Stepwise mutation of a nanobody against a DUF2116 family protein

The target was a DUF2116 family Zn-ribbon domain-containing protein from Crocinitomicaceae, possibly a single domain of it. The site considered here lay in its C-terminal half and consisted mainly of strands and loops. All structures and binding effects described below were predicted by computation, and none was measured in the laboratory.

Target sequence: MKAVICENCKEEFKGRSNKKFCSSSCKNQFHNQRNKEKNALFTALNRQLQRNYSVLNQTFDIYRSSPVKLEILEKQGFSTDYHTHNFNAPDGSRYVMIYDLGYKHAFDNQVQIVQMEVELN

Starting nanobody: QVQLQESGGGLVQAGGSLRLSCAASGRTSSDYITGWFRQAPGKEREFVAAVRGSGESLYNADSVKGRFTISRDNAKNTVSLQMNSLKPEDTAVYYCAAERRSSDDNRLKLYWGQGTQVTVSS

A model of the two together, with the target as the first chain:
């Protein structure tokens, strides 16, 4: 048996010269990492949704029902390209939702933030 | 606490009519807005029509404009949806919803009924 370098952990191990991984764990980790790289856009989308939610939550805590300039949200990393769904409220307002927080467009490039009350048990 | 109960669903031939009712019980007030939504299999729930507590109609979805009429009976605390000229694409579960909005911010409390099935056959 020869000393070989694991392609995943880069540690030396003893094995056949054509063996690429020191363990099944390292083999699985290597292939999982390559799959992650293939899905980088999906990962970035999820991170942007989380940022959008945090920005809406902080802004809502300050402004409540008052309109706020969209640029204030954008300065904090908010992107209007990412949301979870749309919601038509019974009053006819149309909201762009990120989980239980959302916003609607108002004039002068402002938005109004809404929070849906959720009953948790 | 508000409870909503829909009634009036069923099977009807295309071109026919149905009248849905939504009865509210519990605490209600004139500042509640009540609306109808529908959900067809495999599709997202969509807005149909809404009415203010005053009885003033807010608007109807384009897909039902001229065919559906929403009305409110404040004495009975009921909201009705008159559905005329029904089409197979109107087949869905119809939900009544009521909205209470806090006066200080945009925190919405929604109340949903259990839904009533409307099936329009050709």
């Amino acid at each position: 048996m020869k000393a070989v370098i694991c392609e995943n952990c880069k540690e030396e191990f003893k094995g056949r010269s054509n063996k690429k991984f020191c363990s099944s764990s390292c083999k699985n980790q290597f292939h999982n990492q390559r799959n992650k790289e293939k899905n980088a856009l999906f990962t970035a989308l999820n991170r942007q949704l989380q940022r959008n939610y945090s920005v809406l939550n902080q802004t809502f805590d300050i402004y409540r029902s008052s309109p706020v300039k969209l640029e204030i949200l954008e300065k904090q990393g908010f992107s209007t390209d990412y949301h979870t769904h749309n919601f038509n409220a019974p009053d006819g307002s149309r909201y762009v939702m990120i989980y239980d927080l959302g916003y609607k467009h108002a004039f002068d490039n402002q938005v109004q933030i809404v929070q849906m009350e959720v009953e948790l048990n | 606490q508000v409870q909503l109960q829909e009634s009036g669903g069923g099977l009807v031939q295309a071109g026919g009519s149905l009248r849905l009712s939504c009865a509210a019980s519990g605490r209600t007030s004139s500042d509640y807005i009540t609306g109808w939504f529908r959900q067809a299999p495999g599709k997202e729930r969509e807005f149909v029509a809404a009415v203010r507590g005053s009885g003033e109609s807010l608007y109807n979805a384009d897909s039902v404009k001229g065919r559906f009429t929403i009305s409110r009976d404040n004495a009975k605390n009921t909201v009705s949806l008159q559905m005329n000229s029904l089409k197979p694409e109107d087949t869905a579960v119809y939900y009544c919803a009521a909205e209470r909005r806090s006066s200080d911010d945009n925190r919405l409390k929604l109340y949903w009924g259990q839904g009533t099935q409307v099936t329009v056959s050709s």

Residues were numbered sequentially along each chain, without an antibody numbering scheme. A script chose the mutations, all in the binder, and each step was compared with the parent sequence, meaning the best design up to that point.

The first step combined I33->F in CDR1 with L108->W in CDR3. The original residues had no assignable contacts, because the starting design could not be placed reliably on the target. Relative to the parent sequence, the variant showed a predicted loss of affinity. It also lacked a reliable placement, leaving no contacts to explain the result, and was discarded.

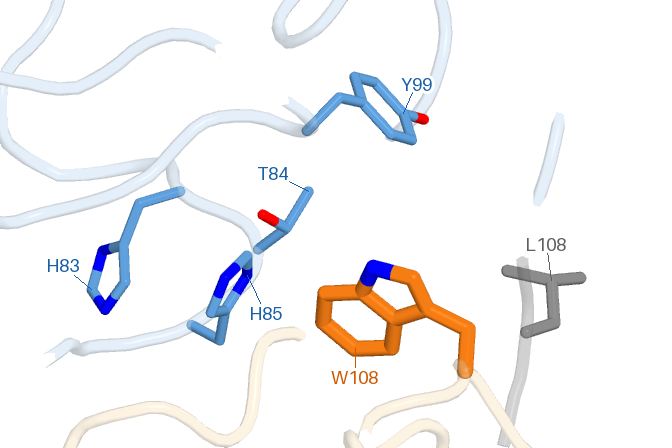
L108->W near target H83, T84, H85 and Y99, with the old binder laid onto the new pose, the old side chain gray, the new one orange and target residues blue. In every panel, a dashed line is a polar contact in that particular model; the text counts only contacts that most of the models share.

The second step made R107->I and L108->V in CDR3, again from residues with no known contacts. This variant was predicted to engage the target more strongly than the parent sequence did, and replaced it. A defined complex emerged, with I107 against target F60 and E117. V108 lay against target V114 and M116 and formed backbone hydrogen bonds with Q115 and E117. Both new residues are β-branched and hydrophobic, which plausibly suited pairing with a target strand, although their contributions were not separated.

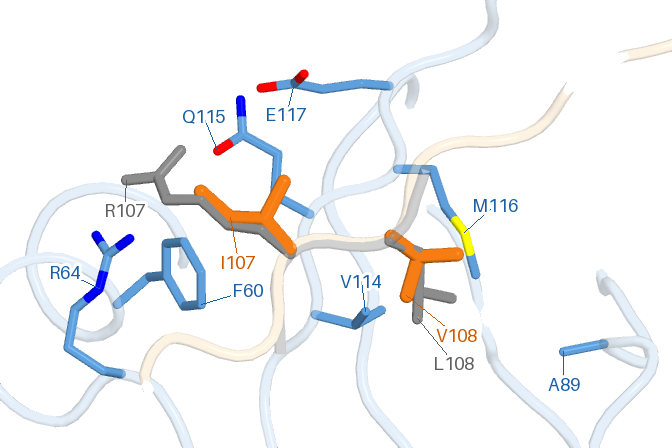
R107->I and L108->V with target F60, V114, Q115, M116 and E117.

The third step introduced I33->V and E99->Q. I33 had rested on target P90 and D91, while E99, in CDR3, touched P90 and held its negative charge close to D91. Predicted binding was essentially flat, and the parent sequence was kept. V33 preserved the old contacts, and Q99 hydrogen-bonded to D91, including its backbone. However, I107 lost contact with target F60, which may have offset the relief of charge repulsion.

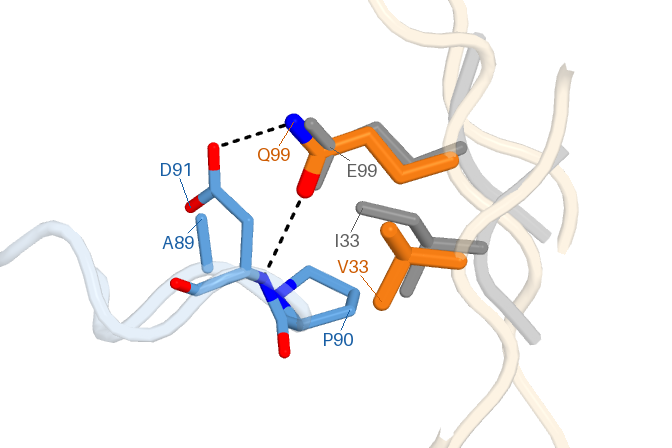
I33->V and E99->Q with target A89, P90 and D91.

The fourth step paired L58->I in CDR2 with I107->R. L58 had only grazed target P90 and D91, whereas I107 lay on F60 and E117. The variant showed a large predicted loss of affinity against the parent sequence and was dropped. No dependable complex remained. Arginine might have paired with target E117, but it would also have brought a positive charge near R64 and replaced a compact hydrophobic group.

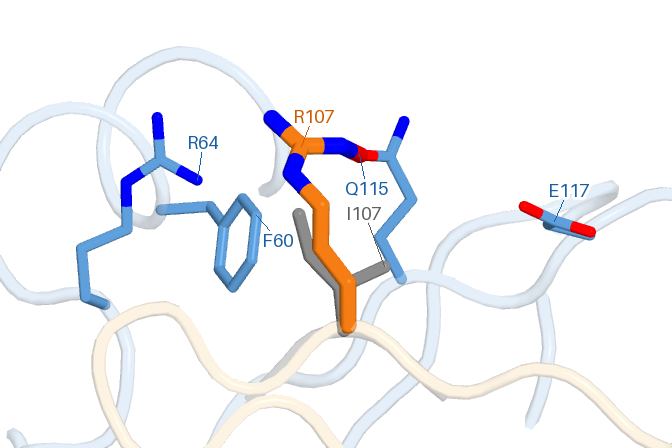
I107->R with target F60, R64, Q115 and E117.

The fifth step altered the same two residues, and hence the same contacts, through L58->F and I107->H. This variant was predicted to engage the target far less strongly than the parent sequence did, and was not kept. Its position was again uncertain. Histidine may have been a poor substitute for an aliphatic side chain, though the larger residue at binder position 58 could also have contributed.

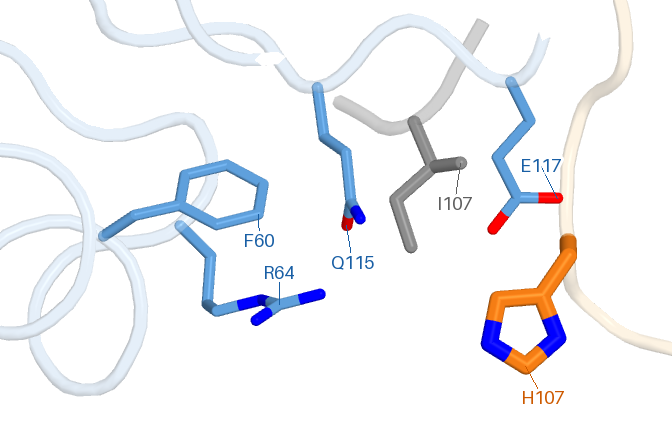
I107->H on the earlier design's pose, with target F60, R64, Q115 and E117.

The sixth step combined D105->E with I107->Q. D105 had formed a salt bridge with target R64, beside the contacts of I107 with F60 and E117. Predicted binding fell sharply, so the parent sequence stood. The model gave no trustworthy complex. Three polar replacements of I107 had now accompanied large losses, suggesting a need for hydrophobic character there, although each had come with a second mutation.

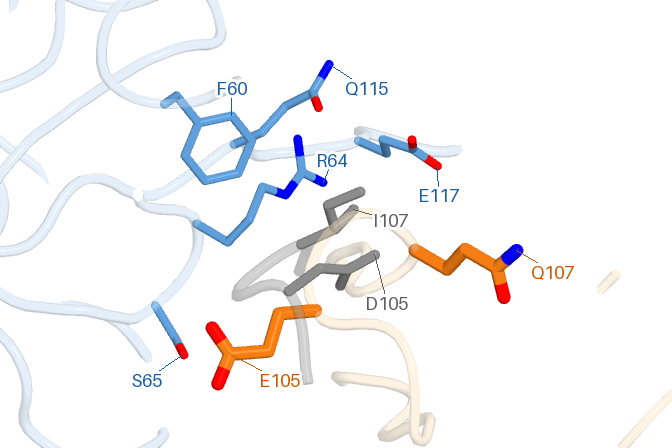
D105->E and I107->Q on the earlier design's pose, with target F60, R64, S65 and E117.

The seventh step made R101->W and L110->I in CDR3. R101 had formed a salt bridge with target D91 and a hydrogen bond with Y95. L110 had nestled among target F87, P90, M116 and V118, its backbone bonded to E117 and E119. Compared with the parent sequence, the variant showed a large computed loss of affinity and was rejected. It could not be placed with confidence. Tryptophan may have been too bulky, or isoleucine's branching may have fitted the hydrophobic patch poorly.

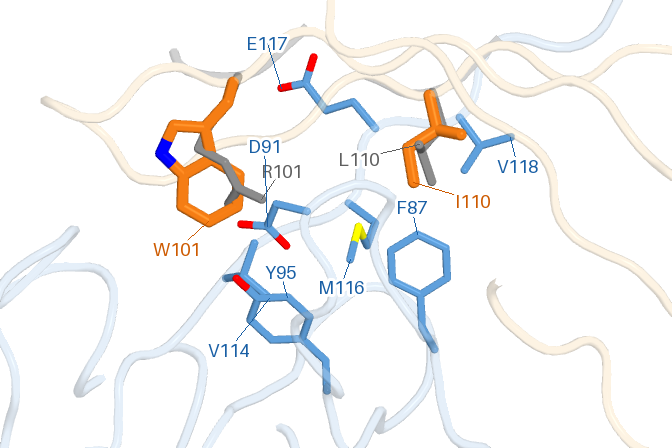
R101->W and L110->I with target F87, D91, Y95, M116 and V118.

The eighth step introduced R101->N and Y111->H, replacing the arginine bonded to target D91 and Y95 and a tyrosine that lay against E119. The variant was expected to engage the target much less strongly than the parent sequence did, and was set aside. With no settled complex to inspect, the loss could not be assigned to either mutation.

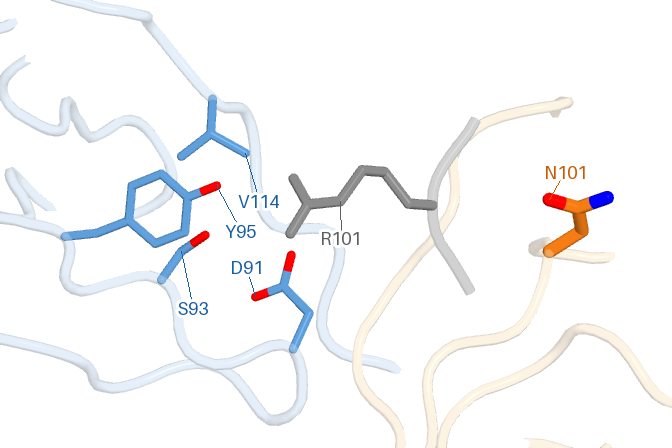
R101->N on the earlier design's pose, with target D91, S93, Y95 and V114.

The ninth step joined N106->I with Y111->R. Y111 had covered target E119, while N106 touched S65 and V114, hydrogen-bonded to the backbone of I113 and paired its own backbone with Q115. Here predicted binding was far down, and the parent sequence remained. No reliable arrangement was found. Isoleucine cannot reproduce asparagine's side-chain hydrogen bond, and any attraction between arginine and target E119 apparently did not compensate.

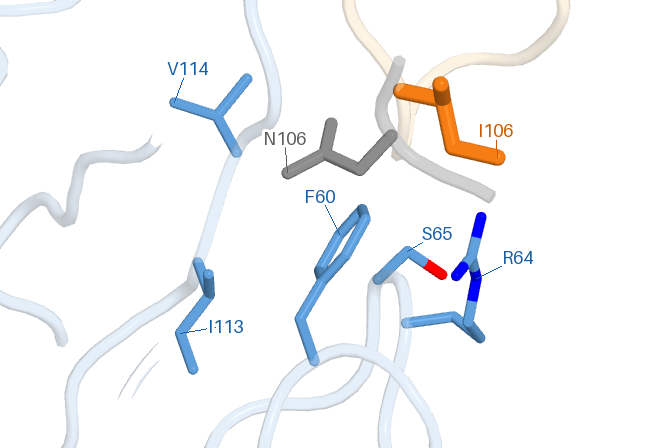
N106->I on the earlier design's pose, with target S65, I113 and V114.

The tenth step combined L58->I, R101->T and K109->S. L58 had brushed target P90 and D91, R101 had bonded to D91 and Y95, and K109 had lain against E117. Relative to the parent sequence, the variant showed a large predicted loss of affinity and was not retained. Its placement was unresolved. Shortening two basic side chains beside acidic target residues may have removed too much contact at once.

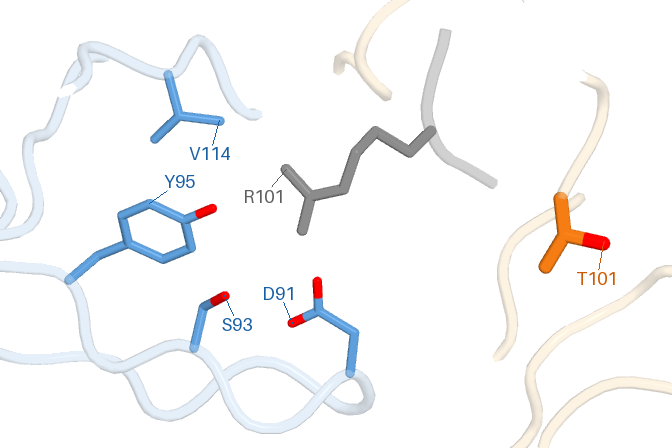
R101->T on the earlier design's pose, with target D91, S93, Y95 and V114.

The eleventh step made I33->V, E99->Q and K109->Y. The first two residues had sat by target P90 and D91, and the lysine against E117. This variant was predicted to engage the target more strongly than the parent sequence did, and succeeded it. V33 and Q99 behaved as in the third step, and Y109 rested on target E117. Binder D105 gained a backbone hydrogen bond to target R64, while N106 lost contact with V114 and I107 with F60. Since the other two mutations had together been neutral, K109->Y accounted for the gain in this background, perhaps because its ring offered a broader packing surface.

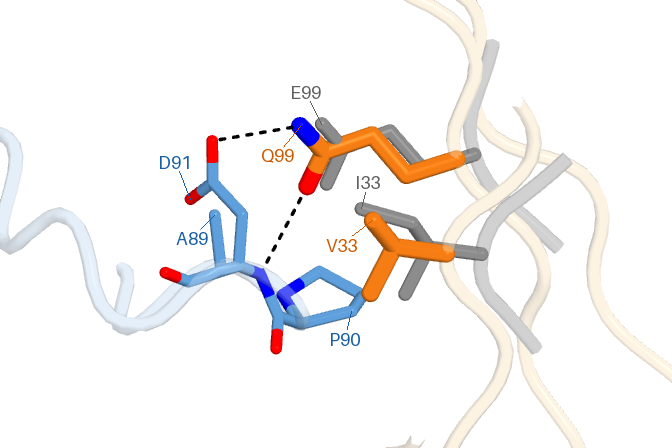
I33->V and E99->Q with target A89, P90 and D91.

The twelfth step introduced R101->T and D105->T. R101 had held target D91 and Y95, and D105 had made both a salt bridge and a backbone hydrogen bond with R64. Predicted binding rose, and the variant became the parent sequence. T101 made only marginal contact with target D91, and T105 kept just the backbone bond to R64. With two salt bridges gone, the contacts did not explain the gain. They did indicate that R101 was dispensable in this background, so its removal could not simply be blamed for the earlier losses.

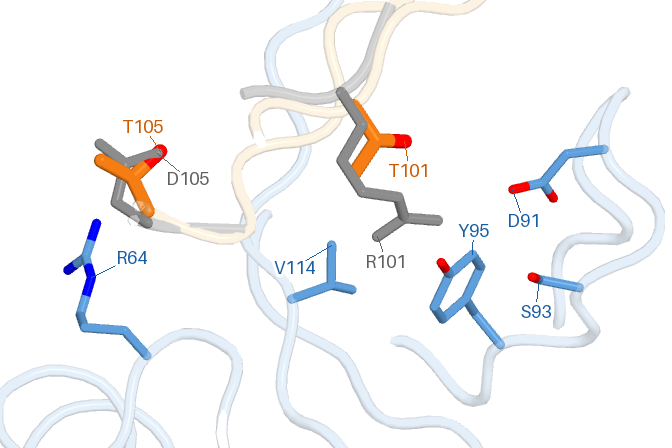
R101->T and D105->T with target R64, D91 and Y95.

The thirteenth step combined D31->E in CDR1, S54->N in CDR2 and S103->T in CDR3. Only S103 had a consistent contact, a backbone hydrogen bond with target S65. In comparison with the parent sequence, the variant showed no appreciable change in predicted affinity and was not adopted. E31 and N54 stayed clear of the target and T103 only skimmed S65, suggesting that these conservative changes were peripheral.

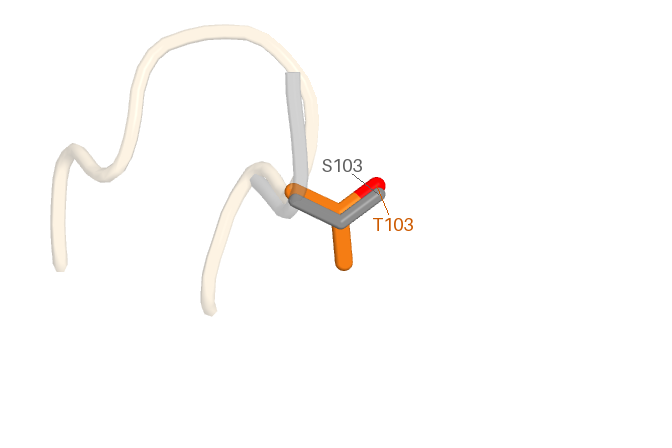
S103->T, with no target residue close enough to be drawn.

The fourteenth step made T105->D, Y109->S and Y111->S. T105 had made the backbone bond to target R64, and the tyrosines had lain on E117 and E119, respectively. The variant was predicted to engage the target less strongly than the parent sequence did, and was discarded. D105 kept the backbone bond without recovering its salt bridge. S109 scarcely reached target E117, S111 hydrogen-bonded to E119, and binder Q1 came to touch E119. The new contacts probably failed to replace the packing of two aromatic rings.

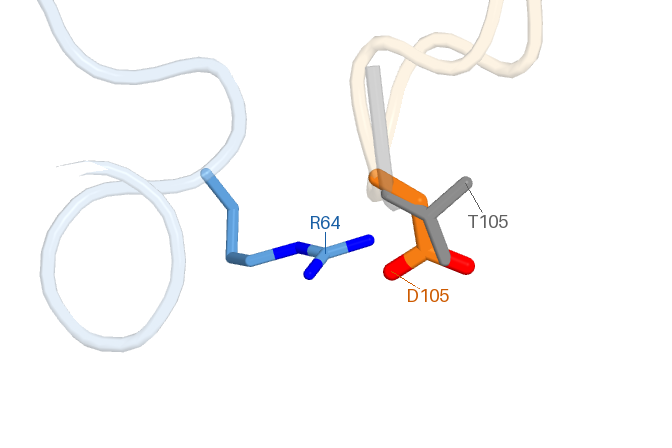
T105->D with target R64.

The fifteenth step introduced A97->I, T101->Y and V108->W. A97 and T101 had lightly touched target P90 and D91, respectively, while V108 sat on V114 and M116 within the backbone pairing. Predicted binding dropped steeply, leaving the parent sequence in place. The complex was no longer well defined. All three side chains had grown, so crowding was a plausible cause.

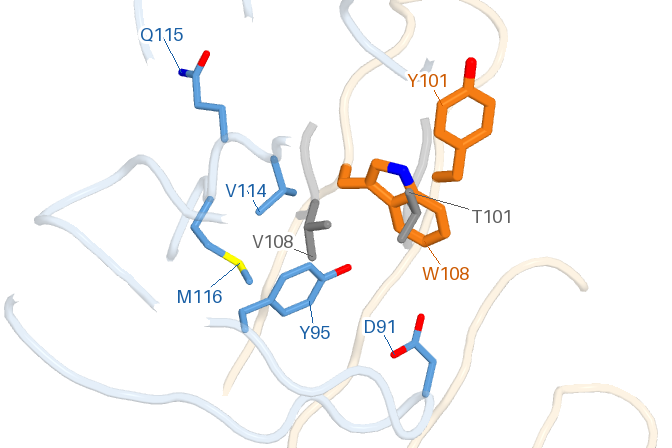
T101->Y and V108->W on the earlier design's pose, with target D91, Y95, V114 and M116.

The sixteenth step paired Q99->K with V108->T. Q99 had touched target P90 and hydrogen-bonded to D91, and V108 had contacted V114 and M116. Against the parent sequence, the variant showed a large predicted loss of affinity and was rejected. No credible placement remained. Lysine may not have reproduced glutamine's bonds despite complementing the charge of target D91, and threonine would have put a hydroxyl against a hydrophobic surface.

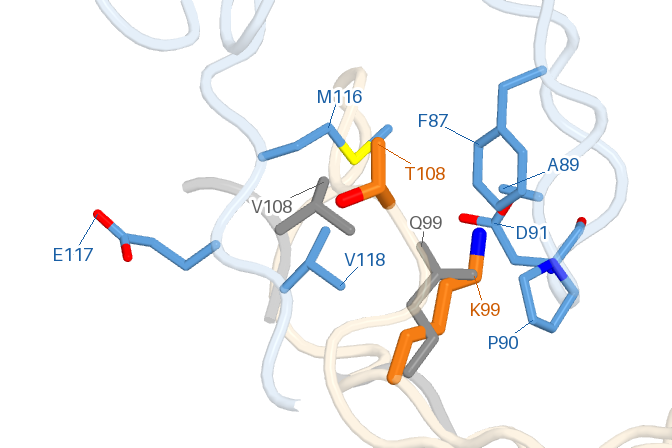
Q99->K and V108->T on the earlier design's pose, with target P90, D91 and M116.

The best design was that of the twelfth step, carrying I33->V, E99->Q, R101->T, D105->T, R107->I, L108->V and K109->Y. It was predicted to bind far better than the starting nanobody, with moderate confidence in the interface.

Final sequence: QVQLQESGGGLVQAGGSLRLSCAASGRTSSDYVTGWFRQAPGKEREFVAAVRGSGESLYNADSVKGRFTISRDNAKNTVSLQMNSLKPEDTAVYYCAAQRTSSDTNIVYLYWGQGTQVTVSS

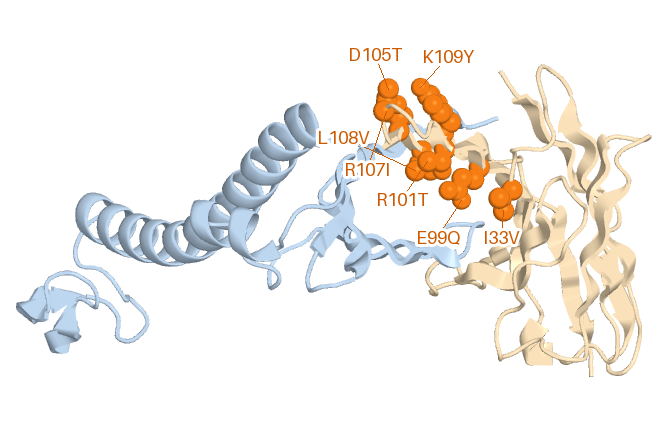
The final complex, with the target pale blue, the binder pale orange and side chains differing from the start as orange spheres.

Overall, the predictions favored a binder that paired its backbone with target Q115, E117, E119 and N121, using N106, V108, L110 and the framework residue W112. They favored hydrophobic side chains along this strand: I107 against target E117, V108 on V114 and M116, L110 on F87, P90 and V118, and W112 on F87 and L120. Tyrosines at binder positions 109 and 111 covered target E117 and E119, and asparagine at 106 bonded to the backbone of I113. Around target P90 and D91, the preferred arrangement combined packing from binder V33, F37, F47 and A50 with a neutral hydrogen-bonding residue at 99. Threonines served at binder positions 101 and 105, where salt bridges appeared unnecessary. Although most mutations were tested only in combination, the predictions argued against polar residues at 107, bulky or polar residues at 108, replacing N106 or L110, and shrinking the two tyrosines.